# Side-chain substitutions in a minibinder against a Streptomyces primase/polymerase domain

The target was the N-terminal region of a bifunctional DNA primase/polymerase from Streptomyces: MSNASQADSVWSGRLEPDQATRDTWSSSPHSTVLVGCGLEWDAIVIAPLERGLAALSRLGLPMDRGYPVLADYVRQELIVHVPAGTARRCTAQGTRSLTTGSWLLVPAGQRGSICATWLSIPHHTRLRFVDPGELSDALRQVDQTGAASHASLLPPP

The starting design was a 64-residue minibinder: MFTVIIHREYPDGRLEELERLENLTPAEVNRIYARLAQSEETDIVAFLHDEDSGDWWILFEAKR

The target site comprised strand residues, including T32, L34, W103 and L105, bordered by loops carrying S31, V74, R75 and C115 and by helical T24. The binder's first helix lay against target S31, L34 and W103. Its fourth strand met the hydrophobic surface through W56, W57 and I58, while binder D55 paired with target R75 and R96.

All structures and effects described here are a structural model's predictions, plausible but untested by experiment. Each mutant was made from, and compared with, the best design so far, called the parent.

## 1. Y33M/W56R

Predicted affinity after Y33M/W56R was reduced. The binder shifted, and its helix residue 33 moved from target S31 to T32. On the fourth strand, W56 had covered target V74, R75, P155 and P156, whereas arginine made only a backbone hydrogen bond to R75. Binder W57 also lost target W103. Reduced nonpolar contact probably contributed.

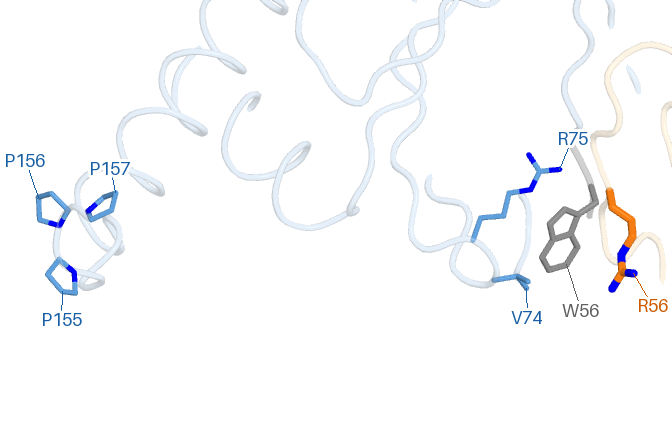
W56R near target V74, R75, P155 and P156, with the old side chain gray, the new one orange and target residues blue. In every panel, a dashed line is a polar contact in that particular model; a bond that most other predictions lack is treated as absent in the text.

## 2. P26K/Y33F

The P26K/Y33F mutant showed a large loss of predicted affinity. It could not be placed reliably, leaving its contacts unknown. Lysine may have replaced the compact helix proline poorly against target W103, but the loss of the tyrosine hydroxyl near target S31 could also have mattered.

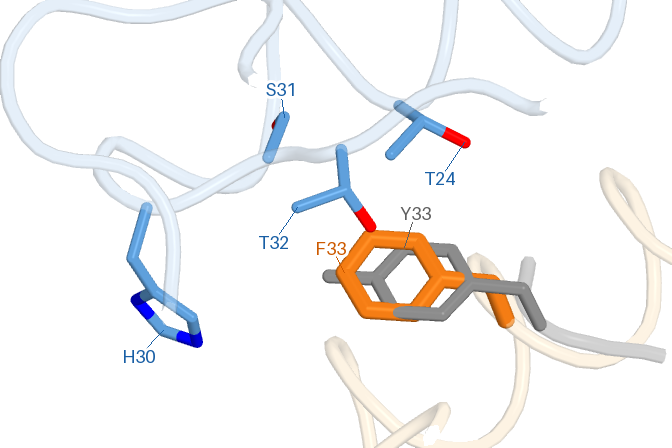
Y33F beside target S31 and T32.

## 3. F47Y/L59R

With F47Y/L59R, the interface was predicted to bind far worse. No dependable complex emerged. The original strand residues had only grazed the target, F47 at P157 and L59 at T32 and L105, so their contacts hardly explained the result. A long, charged arginine may have been difficult to accommodate near target L105.

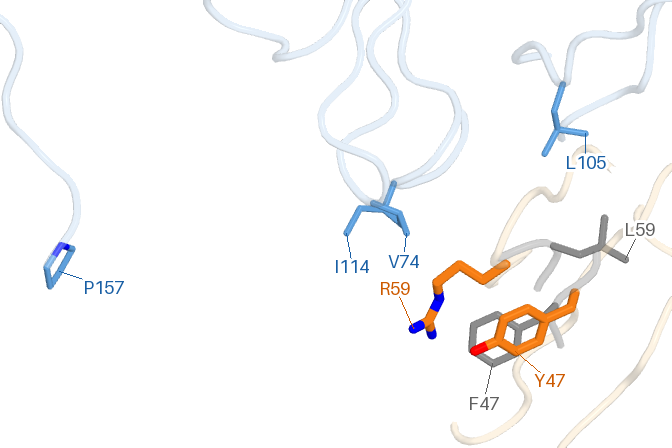
F47Y and L59R with target V74, L105, I114 and P157.

## 4. P26W/N30F

P26W/N30F left the binder's modelled hold much looser. Its position on the target became uncertain. Both substitutions added aromatic bulk to the helix, where P26 had met target W103 and N30 had hydrogen-bonded to the backbone of target L34. Phenylalanine cannot make that side-chain bond, and either ring might have crowded the interface.

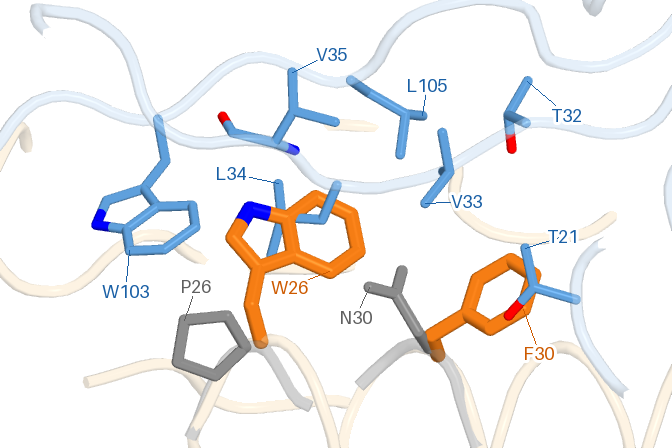
P26W and N30F, overlaid on the parent's pose, near target L34 and W103.

## 5. L48E/I58V

The L48E/I58V mutant was predicted to be a severely impaired binder. The model found no convincing arrangement. Glutamate introduced charge where the third strand had touched target L34, and valine shortened the side chain facing target V74 and C115. Both changes plausibly weakened hydrophobic contact.

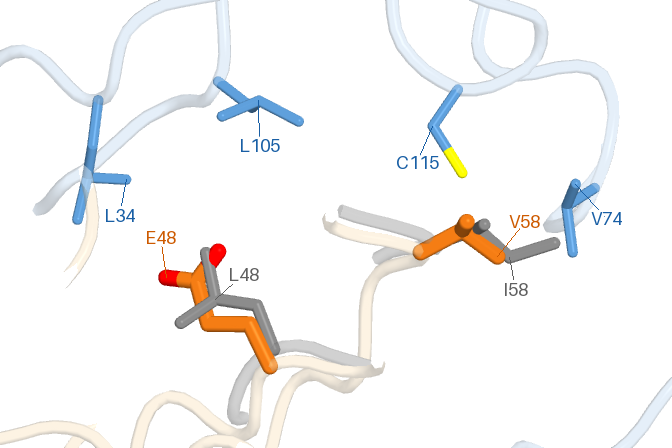
L48E and I58V, overlaid on the parent's pose, near target L34, V74 and C115.

## 6. Y33N/F60Q

With Y33N/F60Q adopted, the target was expected to be held much more tightly. Binder Y33 had rested against target S31, whereas N33 hydrogen-bonded to both the backbone and side chain of target T32. A short amide, able to donate and accept hydrogen bonds, suits an exposed strand edge. Binder position 60 made no persistent target contact before or after, so asparagine was the likelier cause, although it was not tested alone. This mutant became the parent.

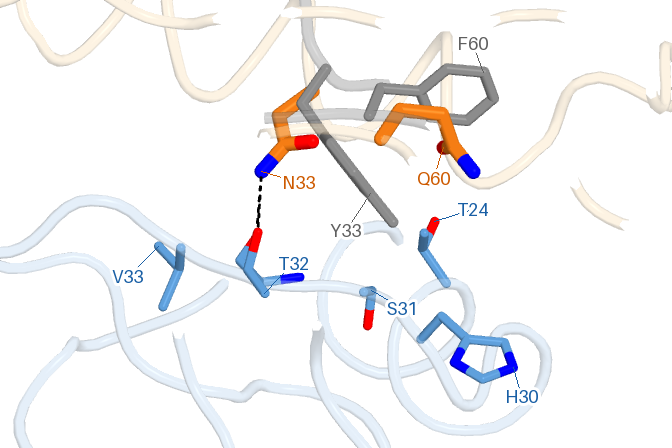
Y33N and F60Q with target S31, T32 and V33.

## 7. A37L/L59N

Predicted affinity fell sharply after A37L/L59N. In the helix, leucine touched target H30 and S31, replacing alanine's backbone hydrogen bond to target S28. Binder N59 kept target L105, added C115 and hydrogen-bonded to T32 and S113. However, binder N33 lost its bonds to target T32, and binder Q38 its bond to target T24. The new contacts apparently failed to compensate for the disturbed helix.

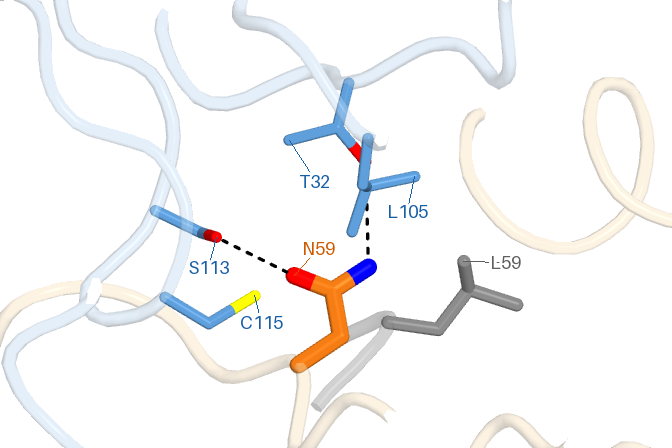
L59N among target T32, L105, S113 and C115.

## 8. F2Y/I58Y

F2Y/I58Y brought a large predicted loss of affinity. On the first strand, Y2 retained target L34 but lost W103. Binder Y58 left target V74 for I114, keeping C115 and adding a backbone hydrogen bond to S113. Binder W57 lost target L34, and D55 lost its salt bridge to target R96, suggesting that the fourth strand had been displaced.

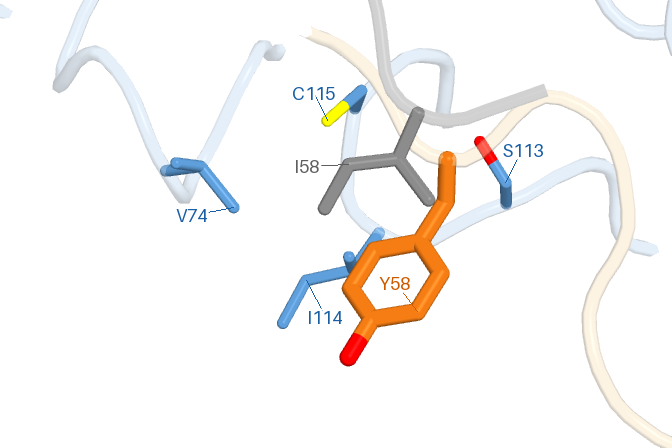
I58Y near target V74, S113, I114 and C115.

## 9. N30V/D55G

The N30V/D55G interface was computed to bind far worse. No trustworthy pose was obtained. Valine removed the helix amide that bonded to the backbone of target L34, and glycine removed the carboxylate paired with target R96. Either loss could have been responsible.

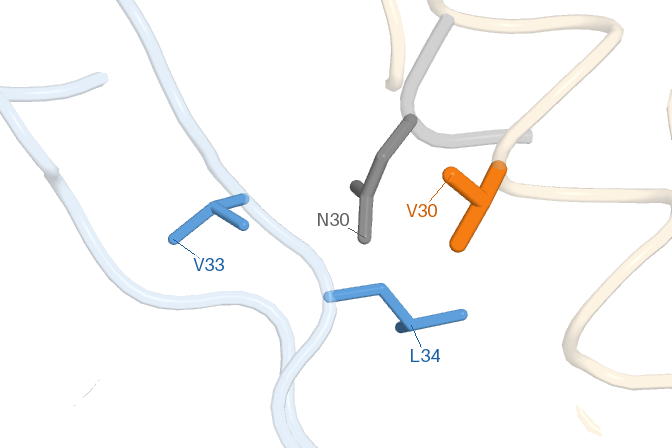
N30V beside target V33 and L34.

## 10. N33V/W57D

N33V/W57D greatly loosened the predicted hold. Valine could not reproduce the hydrogen bonds to target T32. Binder D57 kept target L105 and C115 but lost L34 and W103; it gained a salt bridge to target R75 while approaching the like-charged D72. A small acid seemed a poor replacement for a broad ring on this hydrophobic surface.

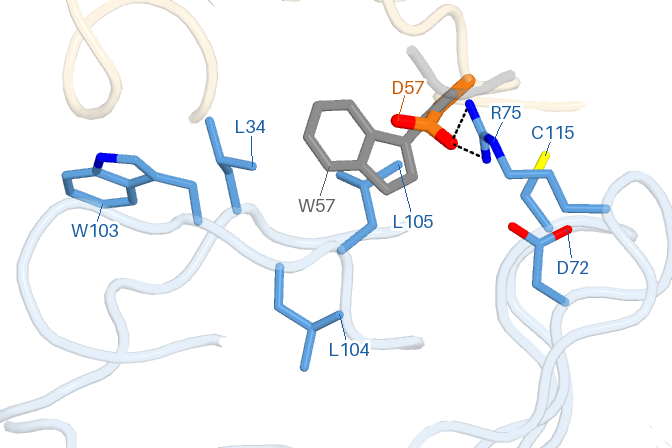
W57D among target L34, D72, R75, W103 and L105.

## 11. F2M/I58M

The F2M/I58M mutant was predicted to be an improved binder. Binder M2 preserved the contacts with target L34 and W103, and M58 kept target V74. Binder residues 57 and 58 both lost target C115, while A37 gained target S31. These contacts did not clearly explain the gain, though flexible, unbranched methionines may have fitted more comfortably. Both substitutions were carried into the new parent.

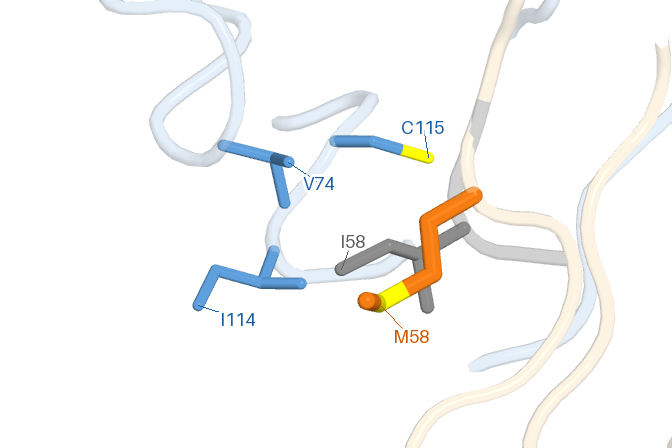
I58M near target V74, I114 and C115.

## 12. P26V/W57R

With P26V/W57R, the target was expected to be held far more weakly. Binder V26 kept target W103 and added L34. R57, however, gave up tryptophan's contacts with target L34, W103 and L105 and lay near the positive target R75 and R96. Neighbouring binder W56 lost its nonpolar contacts too. As with aspartate, lost hydrophobic coverage and charge repulsion were likely causes.

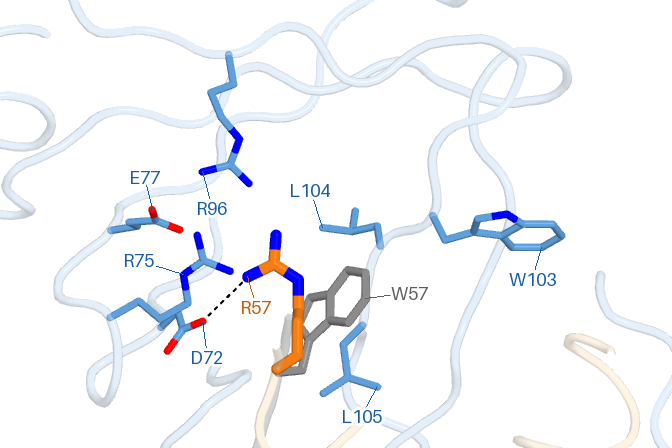
W57R with target R75, R96, W103 and L105.

## 13. P26W/E61F

Modelled affinity after P26W/E61F was greatly reduced. The binder had no well-defined placement. Binder P26 had touched target W103, and loop residue E61 had touched target I114. Both mutants containing W26 behaved this way, which suggested limited room there without isolating its effect.

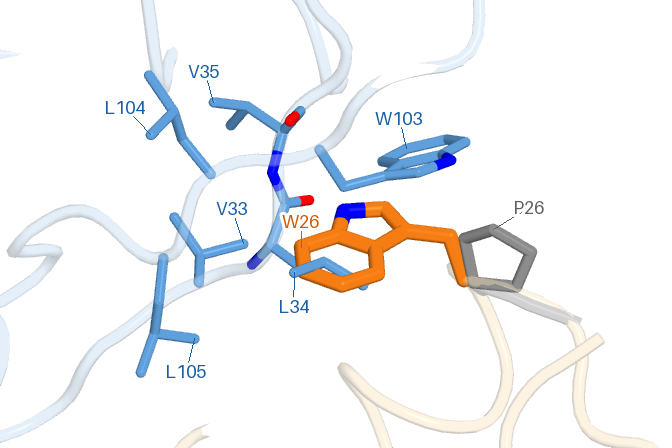
P26W, overlaid on the parent's pose, near target L34 and W103.

## 14. M2L/M58W

The M2L/M58W mutant suffered a large drop in predicted affinity. Binder L2 reached target W103 but no longer L34, while W58 still met target V74. Binder W57 also lost target L34, and E61 lost target I114. Hydrophobicity alone was evidently insufficient, and side-chain shape probably mattered.

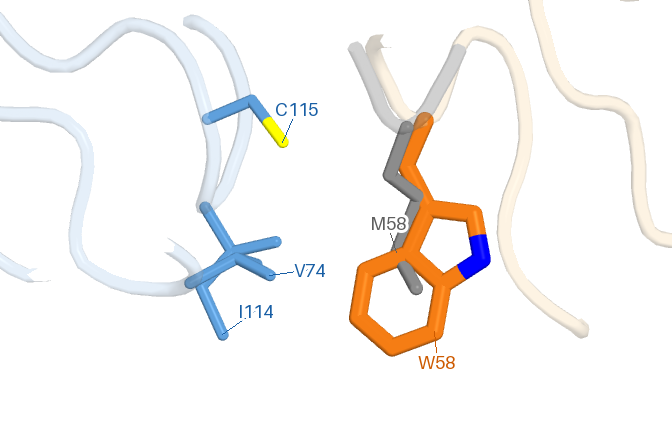
M58W beside target V74, I114 and C115.

## 15. A34P/D55S

With A34P/D55S, the interface was predicted to bind worse. Proline made firmer contact with target T24 than alanine had, but tends to distort helices. Neutral S55 only brushed target R75 and R96, both previously salt-bridged to aspartate. Losing this charge pairing was a plausible cost.

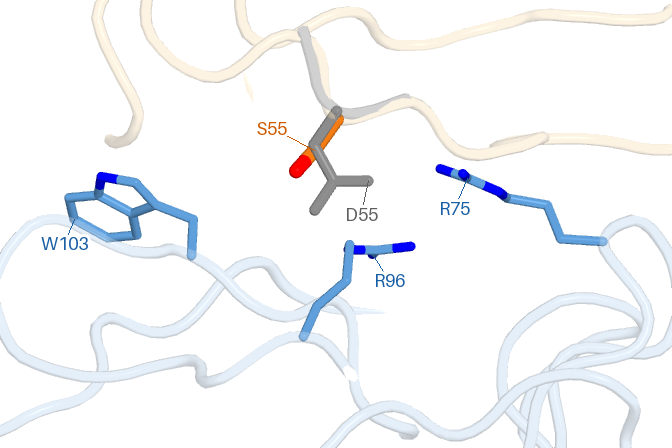
D55S near target R75 and R96.

## 16. N33T/L59V

N33T/L59V left the computed hold looser. Binder T33 scarcely reached target T32 and formed none of asparagine's hydrogen bonds. Binder V59 retained target L105, while V29 lost target L34. Polarity at position 33 seemed insufficient without the amide's reach and geometry.

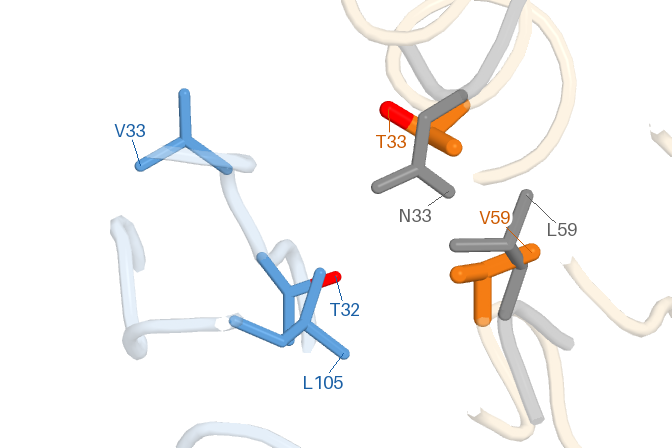
N33T and L59V with target T32, V33 and L105.

## 17. W56R/W57Y

The W56R/W57Y mutant was predicted to be a strongly impaired binder. R56 kept the backbone hydrogen bond to target R75 but lost side-chain contact with it and with V74. Binder Y57 retained target L105 and hydrogen-bonded to the backbone of W103, yet no longer covered L34 or the W103 side chain. The added bond apparently could not replace the two indole surfaces.

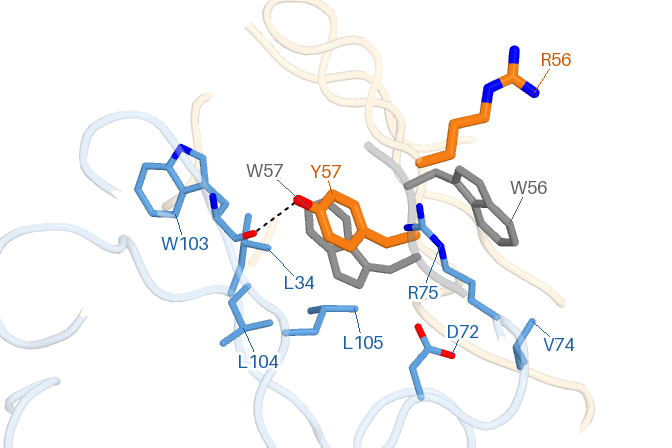
W56R and W57Y among target L34, V74, R75, W103 and L105.

## 18. M2I/M58I

With M2I/M58I, the target was expected to be held much more weakly. Binder I2 kept target W103 but lost L34, as did binder W57. The restored I58 met target C115 instead of V74. Because I58 had served in earlier parents, the size of the loss cast suspicion on I2, which, like leucine, failed to span both target residues.

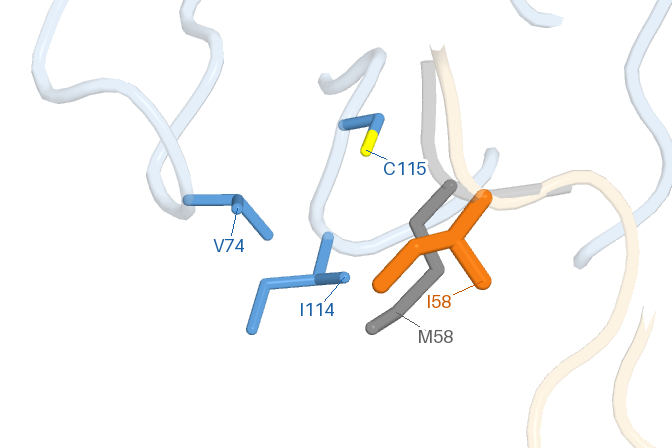
M58I near target V74, I114 and C115.

## 19. Q38E/W56Y

Predicted affinity after Q38E/W56Y was reduced. In the helix, E38 preserved glutamine's contact and hydrogen bond with target T24. Binder Y56 retained its interactions with target R75 but lost V74. The smaller ring was the more visible explanation, although the added charge might have contributed.

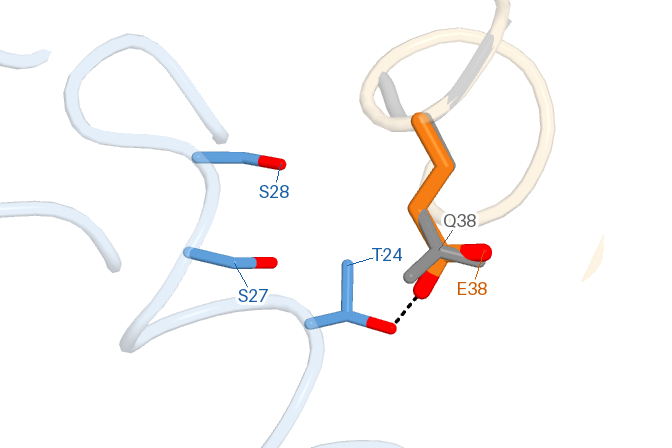
Q38E beside target T24, S27 and S28.

## The best design and what the target favors

The best design carried F2M/Y33N/I58M/F60Q: MMTVIIHREYPDGRLEELERLENLTPAEVNRINARLAQSEETDIVAFLHDEDSGDWWMLQEAKR

Its interface was modelled with confidence, and it was predicted to bind far better than the starting design.

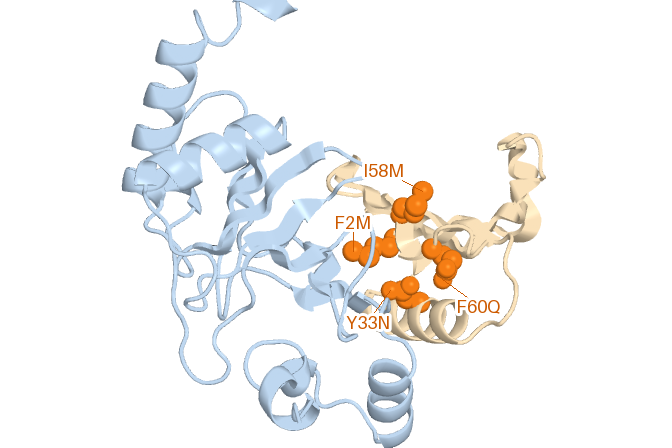
The final complex, with the target pale blue, the binder pale orange and side chains that differ from the start as orange spheres.

Every mutant combined two substitutions, so preferences at single positions remained inferences. The predictions favored broad hydrophobic coverage of target L34, W103 and L105 by binder W57, supported by compact P26 and nonpolar V29, L48 and L59. They favored a side chain at position 2 that spanned target L34 and W103, and W56 and position 58 against target V74. Methionine at both 2 and 58 was the best pairing tried.

Around this core, the predictions favored well-placed polar groups: binder N30 and N33 hydrogen-bonding to target L34 and T32, Q38 to target T24, and acidic D55 pairing with target R75 and R96. They disfavored charge at binder positions 48, 56, 57 and 59, large rings at 26 and 58, leucine or isoleucine at 2, and new hydrogen bonds gained at the expense of these established contacts.